Researcher: The target is the bacterial small ribosomal subunit protein bS6: MLTEYEMVTLFHPRLDEEGVEQVSQWLQDRIASLGGEDITVIPWGRRKLAYPIQKQLEATYIQIDFKLDGSRVAELTRAMRIHEDIMRQLVVRKQDL

The starting antibody Fv, numbered sequentially along each chain, is: VH: EVQLQQSGPELVKPGASVKMSCKASGYTSDNDIVNWVKQSHGKSLEWIGRIYTEIEAAFYNQKFKGKATLTVDKSSRTAHMELRSLTSADSALYFCVRRGYESDDSKLYWGQGTTVTVSS VL: DILLTQSPAILSVSPGERVSFSCRASQSVSSSLHWYQQRTNGSPRLVIKYASTLESGIPSRFSGSGSGTDFTLSINSVESEDIADYYCQQSKADPVTFGGGTKLEIK

Folding the sequences together gives this model.
């Protein structure tokens, strides 16, 4: 029923720590509203990009682990794509290694 | 089917560096994460780190920070691990490990391993 | 780091016997505990994922149980092809860690 995921989210560097926390909380609330469980946030910090995204050379990275019905993952990623401060997201099924 | 081909064995002297490769053949659909694992004499397994190939972000077991560097060449879909300042403690078998998604299930694939022998 | 302790170091059984491998974690890993088989000169292969889920292509004589800190891998009727080293691995928290392994021998 629920599948474990990890999601890596790249935030626009214009966000300060408070802004990142606010958008991070928004993501957590969205995951929960879709029936998500066991939500854990793992910050990666500010890191250089391997290539420019939206003309930026850096991003703030956050990993969010959660359980969610796989049929709801598209709804989550759709909400993220329209958020102006989220430059990229990568969702993978959490797995043994 | 996905297969992971690792570069051949290395015989090197203390203080040198080695760079080994891990190339996937076959289809890999998405979410490309490559893990590296050391297997020492006595068969113990240690996780070295992982790299998210799409965003080229590497994460290390603290034990291997400064020893190992993980990189990826996205154009050739080849992952690399460099080990620096080699000592006899680095003599081991090194595996790359990668999840592949096929039509009916995901599978975890291990390369055949790269043997590193550090001798004076 | 989450320490995984496997015991005993060596299990020696006769063909057809049931055997059980033990893995204990220093803190709860919930069900994020996996089992690998590694034959001599081979690469590890996944046998059981998430404590009790059999990996595709693995014989049904293999099973897993446990949650939290105490986990068991079982083979209900050991065959000669099962001679190998067996490792547990947790994926609950970084760094990923492995147990020290248990060698299975057939008398």
């Amino acid at each position: 029923m629920l599948t474990e995921y990890e999601m890596v989210t790249l935030f626009h560097p214009r966000l300060d720590e408070e802004g990142v926390e606010q958008v991070s909380q928004w993501l957590q609330d969205r995951i929960a509203s879709l029936g998500g469980e066991d939500i854990t946030v793992i910050p990666w910090g500010r890191r250089k990009l391997a290539y420019p995204i939206q003309k930026q050379l850096e991003a703030t990275y956050i990993q969010i682990d959660f359980k969610l019905d796989g049929s709801r993952v598209a709804e989550l990623t759709r909400a993220m794509r329209i958020h102006e401060d989220i430059m990229r997201q990568l969702v993978v099924r959490k797995q043994d290694l | 089917e996905v297969q992971l081909q690792q570069s051949g064995p290395e015989l090197v002297k203390p203080g040198a560096s080695v760079k080994m490769s891990c190339k996937a053949s076959g289809y890999t659909s998405d979410n490309d994460i490559v893990n590296w694992v050391k297997q020492s004499h006595g068969k113990s397994l240690e996780w070295i780190g992982r790299i998210y190939t799409e965003i080229e972000a590497a994460f290390y077991n603290q034990k291997f920070k400064g020893k190992a560097t993980l990189t990826v060449d996205k154009s050739s879909r080849t992952a690399h691990m460099e080990l620096r300042s080699l000592t006899s403690a680095d003599s081991a078998l090194y595996f790359c490990v990668r999840r592949g998604y096929e039509s009916d299930d995901s599978k975890l694939y291990w390369g055949q391993g790269t043997t590193v022998t550090v001798s004076s | 780091d989450i320490l995984l302790t496997q015991s005993p170091a060596i299990l020696s059984v006769s063909p057809g016997e049931r055997v059980s491998f033990s893995c204990r974690a220093s803190q709860s890993v919930s069900s994020s505990l996996h089992w690998y088989q590694q034959r001599t000169n081979g690469s590890p292969r996944l046998v059981i994922k998430y404590a009790s889920t059999l990996e595709s292509g693995i014989p049904s004589r293999f099973s897993g149980s446990g949650s939290g800190t105490d986990f068991t891998l079982s083979i209900n009727s050991v065959e000669s092809e099962d001679i190998a080293d067996y490792y547990c691995q947790q994926s609950k928290a970084d760094p990923v860690t492995f147990g020290g392994g248990t060698k299975l021998e057939i008398k």

Modeller: Every structure and outcome here comes from a prediction model, and no binding has been measured.

Researcher: How does heavy Y52S, in CDR-H2, affect binding?

Modeller: Predicted binding suffers badly. The tyrosine hydrogen-bonds to target E6 and lies against E6 and L90, both on strands. Serine probably lacks the reach and bulk for either job, and no reliable pose emerges.

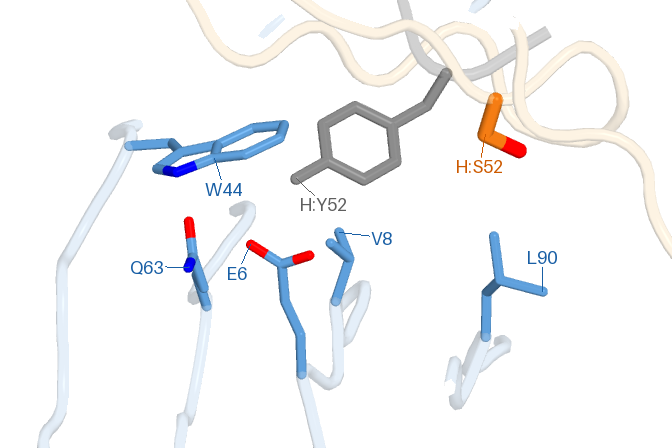
Heavy Y52S near target E6, V8, W44 and L90, with the old side chain gray, the new orange and the target blue. Here and below, any dashes link polar atoms that lie close in one sampled model; only those that persist from model to model count as bonds in the text.

Researcher: Do heavy Y52R, A57N and L108V together improve, impair or maintain binding?

Modeller: They likely impair it severely. The tyrosine goes again, along with A57, which grazes target W44 and R47, and L108, which touches target L97. The model cannot place this variant with confidence, so the blame cannot be divided.

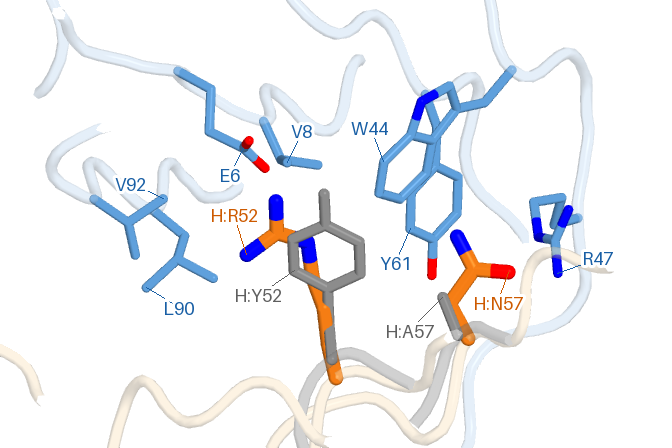
Heavy Y52R and A57N laid onto the earlier pose, near target E6, W44, R47 and L90.

Researcher: Does binding rise with heavy L108R plus light H34K and S91R?

Modeller: No, it is predicted to fall. Heavy R108 and light K34 form salt bridges with target D96, and light R91 with target E6. But heavy 108 leaves target L97, and light Q89 loses its bond to the target D96 backbone. Crowding positive charges together may cost more than the bridges repay.

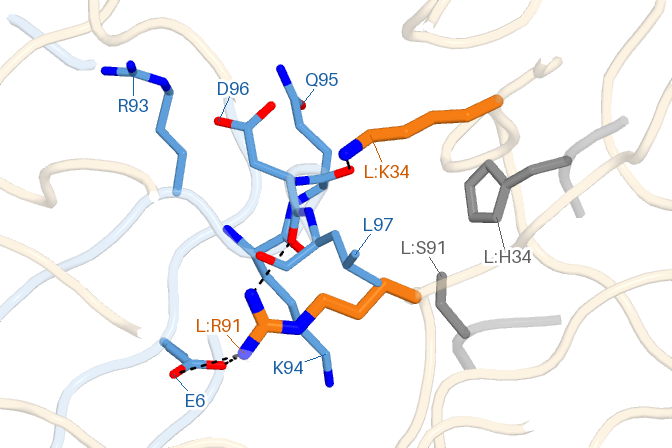
Light S91R and H34K near target E6, K94, D96 and L97.

Researcher: Do heavy I55L and L108Q gain or lose affinity?

Modeller: They gain predicted affinity and give us a new incumbent. Isoleucine touches only target V8, whereas leucine, branching farther out, also reaches R88 and L90. In CDR-H3, glutamine trades contact with target L97 for a hydrogen bond to D96. Either substitution could be responsible.

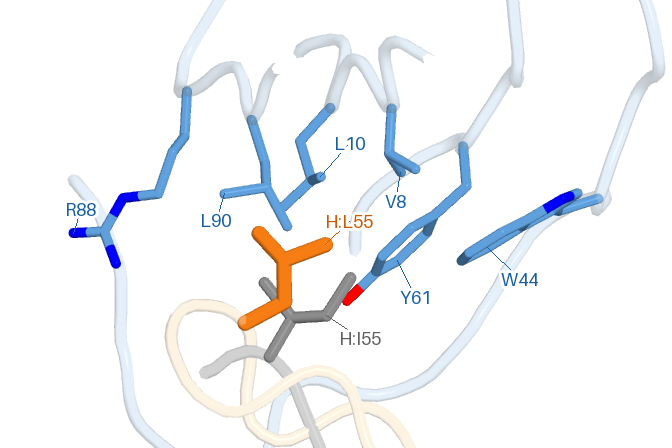
Heavy I55L near target V8, R88 and L90.

Researcher: Does light V96I, in CDR-L3, retain less affinity than the incumbent?

Modeller: No, it is expected to retain about the same. Both side chains rest against target L97, and the extra carbon finds no new partner. Valine stays.

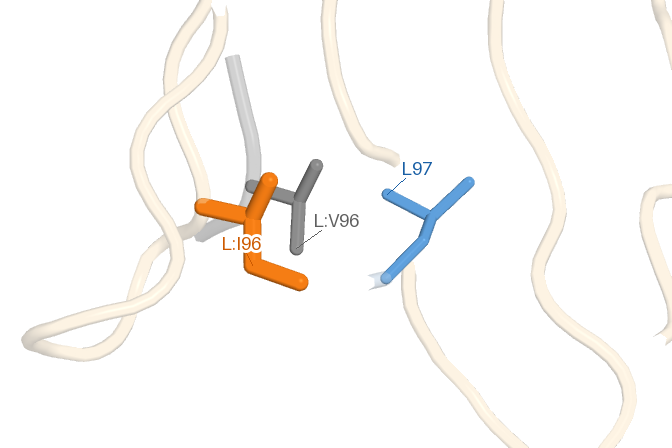
Light V96I beside target L97.

Researcher: What is the effect of heavy N35Y with Y52R?

Modeller: Modelled binding suffers greatly. Y35 keeps the contact with target L97 and adds a hydrogen bond to Q95. R52 forms a salt bridge with target E6 and still touches V8, but abandons W44 and L90. Charge seems a poor replacement for the ring, though Y35 may also contribute to the loss.

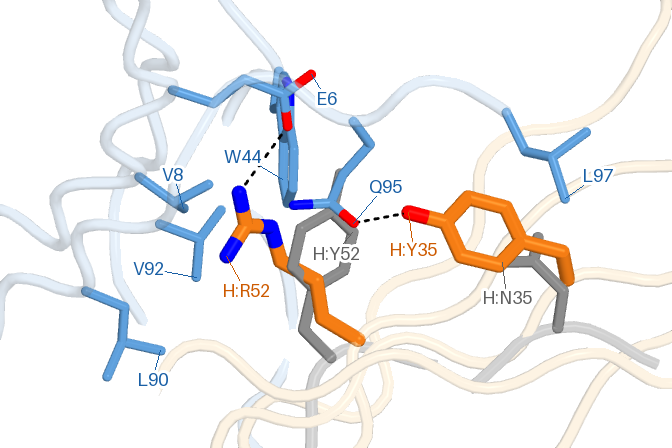
Heavy Y52R and N35Y near target E6, W44, L90, Q95 and L97.

Researcher: Would heavy Y52D improve, impair or maintain binding?

Modeller: It likely impairs it severely, leaving no dependable pose. Aspartate removes the ring that covers target V8, W44 and L90, and would bring a negative charge near E6.

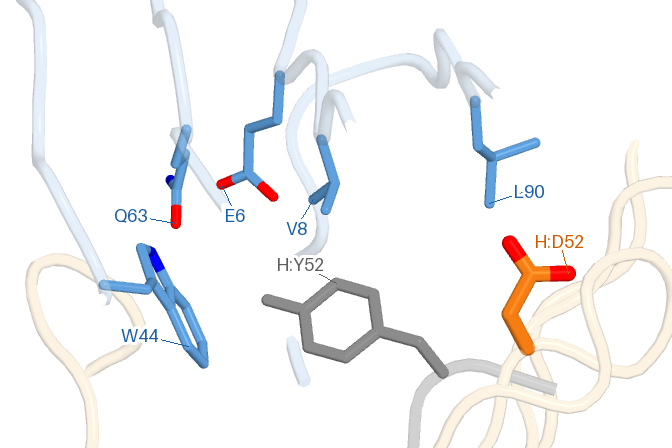
Heavy Y52D near target E6, V8, W44 and L90.

Researcher: Does binding rise after light S32H, in CDR-L1?

Modeller: No, the prediction stays flat. Serine has no lasting contact, and histidine only brushes target E4 and K94, while heavy N31 slips off target L90. The incumbent stands.

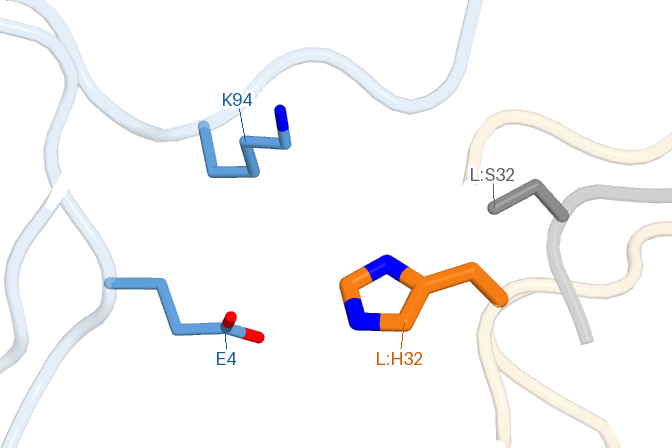
Light S32H near target E4 and K94.

Researcher: Does light D94Y, in CDR-L3, gain or lose affinity?

Modeller: It gains a great deal of predicted affinity and becomes the incumbent. Aspartate has no stable partner, but tyrosine lies against target I42 and hydrogen-bonds to Q63. Heavy F59 also reaches I42, and heavy R50 forms a salt bridge with target E6. A ring with a polar tip appears well suited to this mixed surface.

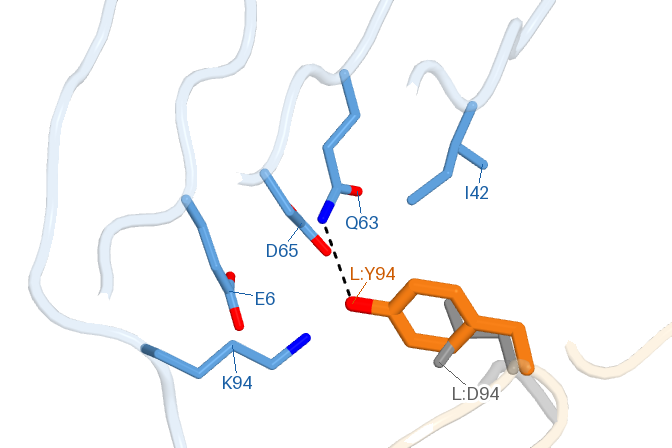
Light D94Y near target E6, I42 and Q63, with the old binder laid onto the new pose.

Researcher: Do heavy R99Q and light V96P leave less affinity than the incumbent?

Modeller: Yes, less is predicted. Glutamine touches target Q95 and D96 and bonds to the D96 backbone, but gives up arginine's salt bridge to that residue. Proline sits closer against target L97, while heavy N35 loses its bond to the L97 backbone. The missing bridge is a plausible cause, though this round does not isolate it.

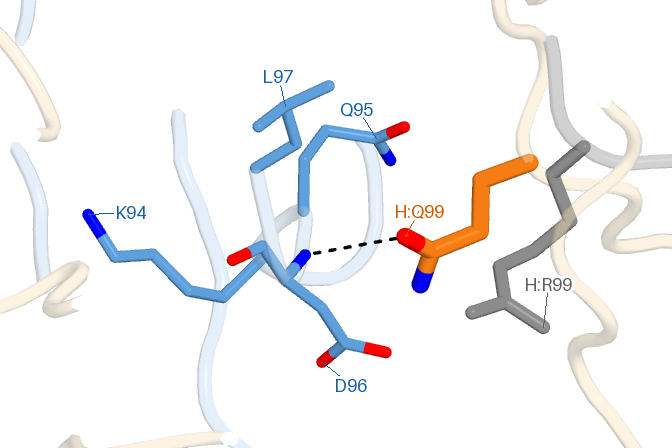
Heavy R99Q near target Q95, D96 and L97.

Researcher: How do heavy N31Y and A58S affect binding?

Modeller: Predicted binding is essentially unaltered, and neither is kept. Position 31 loses its contact with target V92 at little apparent cost. Position 58 bonds to target R47 through its own backbone, which serine can do as well as alanine.

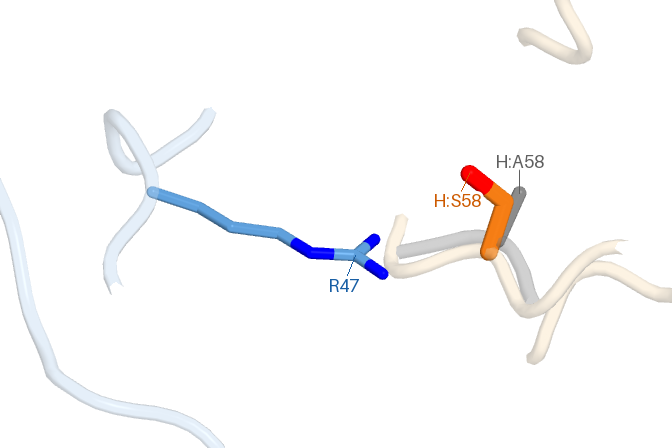
Heavy A58S beside target R47.

Researcher: Does light Y50D, in CDR-L2, improve, impair or maintain binding?

Modeller: It likely maintains it. Tyrosine touches target D96 and aspartate has no consistent contact, so this ring seems to contribute little. With no gain, the incumbent keeps it.

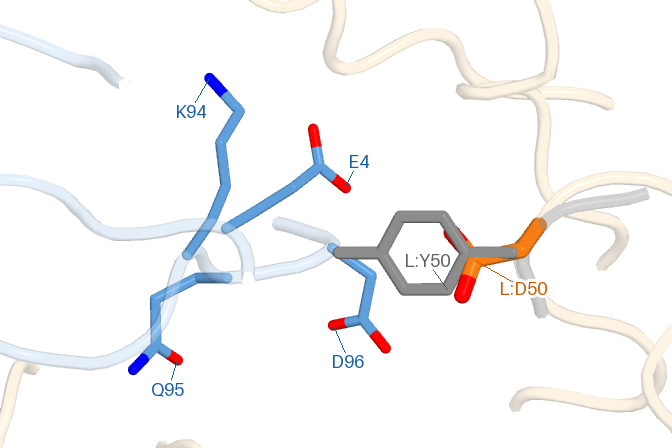
Light Y50D near target K94 and D96.

Researcher: Does binding rise after heavy L55G?

Modeller: No, it falls sharply in the prediction. Glycine has no side chain to cover target V8, R88 and L90. The pose shifts, and G55 takes over from heavy A58 in making a backbone bond to target R47. New CDR-H3 contacts evidently do not make up the loss.

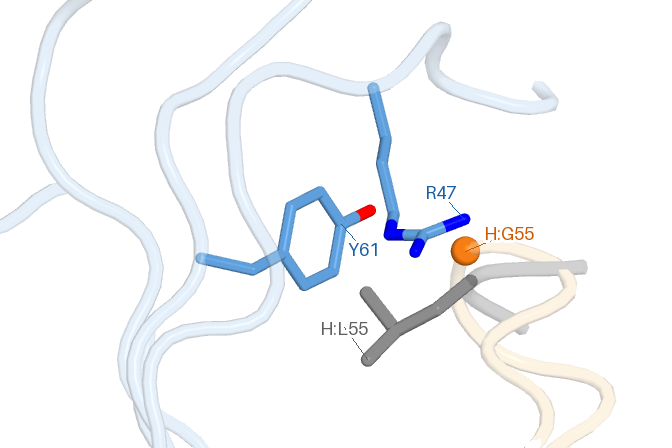
Heavy L55G near target R47 and Y61, with the old binder laid onto the new pose.

Researcher: Does heavy D30T with light S32H and V96I gain or lose affinity?

Modeller: It gains predicted affinity, and all three are carried forward. Light H32 now hydrogen-bonds to target E4 and rests against K94, light I96 firms up a faint contact with target L97, and heavy Y101 reaches target L90 and V92. Heavy 30 has no regular contact before or after. Each light substitution was neutral alone on an earlier incumbent, so the gain may depend on the combination or on light Y94.

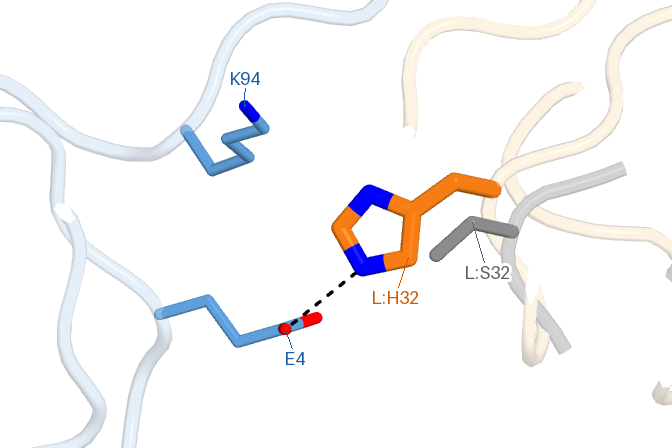
Light S32H near target E4 and K94.

Researcher: Do heavy Y52H, L55H and A57T retain less affinity?

Modeller: Yes, far less is predicted. The original residues cover target V8, W44, Y61, R88 and L90 and bond to E6. The variant adopts a different pose, where H52 merely skims target K94 and the other two find no stable partner. These more polar replacements probably suit the largely hydrophobic patch poorly.

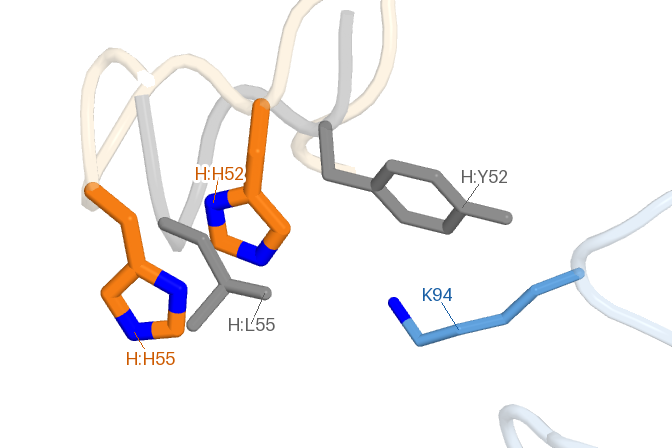
Heavy Y52H and L55H with target K94, the old binder laid onto the new pose.

Researcher: What does heavy L55Y do to binding?

Modeller: Predicted binding suffers greatly. Tyrosine still touches target R88 and L90 but misses V8, and neighbouring heavy E54 loses its salt bridge to R88. Taken with the glycine result, this suggests a space that needs filling but fits a large ring badly.

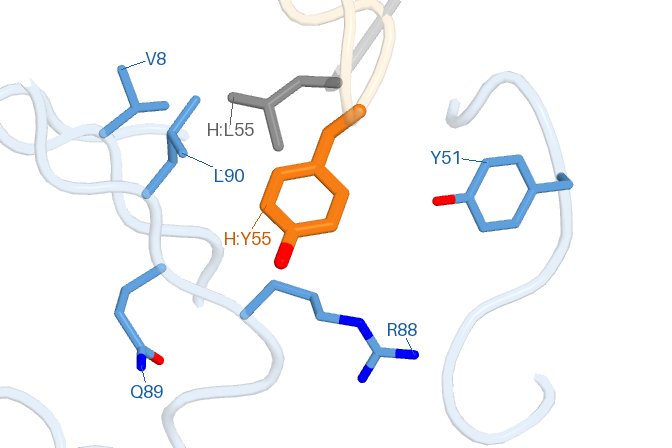
Heavy L55Y near target V8, R88 and L90.

Researcher: Do heavy S103E and light Y94D improve, impair or maintain binding?

Modeller: They likely impair it severely. Heavy 103 stays clear of the target either way. Light D94 gives up target I42 and Q63, and heavy R50 loses its bridge to target E6. That mirrors the earlier gain from tyrosine alone, making the reversal the likelier cause.

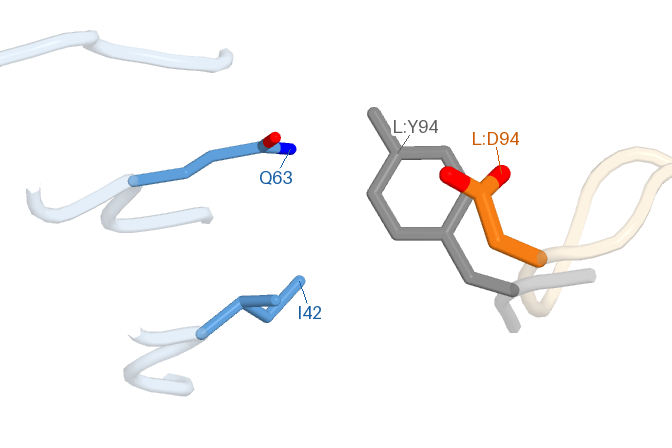
Light Y94D near target I42 and Q63.

Researcher: Does binding rise with heavy I33A, L55I and D105N?

Modeller: No, it is predicted to fall steeply. Alanine loses the contact I33 makes with target Q95, I55 touches the same residues as leucine, and position 105 has no settled contact in either form. Heavy Y101 also leaves target L90 and V92, and heavy R50 loses its bond to the target L97 backbone. I33 may support its neighbours, but the contacts do not single out a cause.

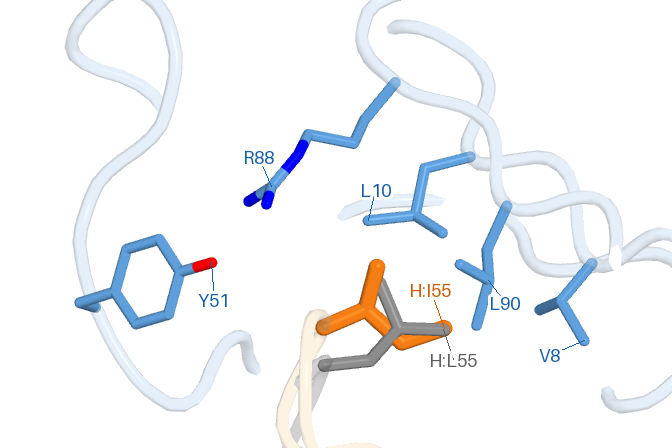
Heavy L55I near target V8, R88 and L90.

Researcher: Which design is best overall?

Modeller: The one carrying heavy D30T, I55L and L108Q with light S32H, D94Y and V96I. It is predicted to bind far better than the start, with a confidently modelled interface: VH: EVQLQQSGPELVKPGASVKMSCKASGYTSTNDIVNWVKQSHGKSLEWIGRIYTELEAAFYNQKFKGKATLTVDKSSRTAHMELRSLTSADSALYFCVRRGYESDDSKQYWGQGTTVTVSS VL: DILLTQSPAILSVSPGERVSFSCRASQSVSSHLHWYQQRTNGSPRLVIKYASTLESGIPSRFSGSGSGTDFTLSINSVESEDIADYYCQQSKAYPITFGGGTKLEIK

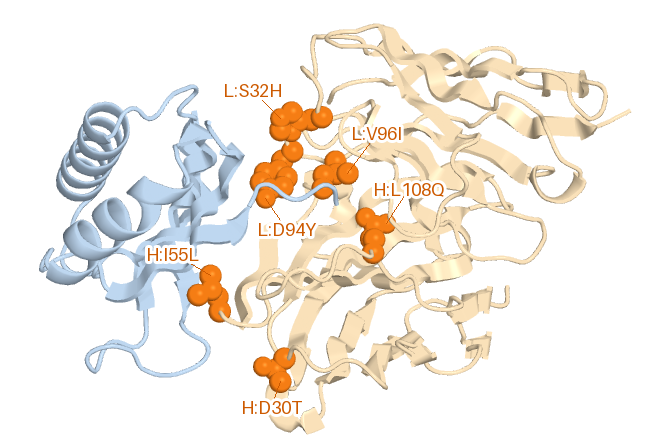
The final complex, with the target pale blue, the binder pale orange and side chains that differ from the start as orange spheres.

Researcher: What does this target want from a binder?

Modeller: The predictions favor shape-matched cover of its strands, with hydrogen bonds alongside. That means tyrosine at heavy 52, over target V8, W44 and L90 and bonded to E6; a medium aliphatic residue, preferably leucine, at heavy 55; and tyrosine at light 94, for target I42 and Q63. Salt bridges from heavy R50 to target E6 and heavy E54 to target R88 accompany that packing.

At the target's tail, the favored design meets D96 with heavy R99 and the polar heavy Q108, light H34 and light Q89, and gives L97 nonpolar neighbours such as light I96. Heavy 31, heavy 58 and light 50 appear more tolerant. The predictions argue against small or charged residues at heavy 52, glycine or a large ring at heavy 55, aspartate at light 94, and piling further positive charges around target D96.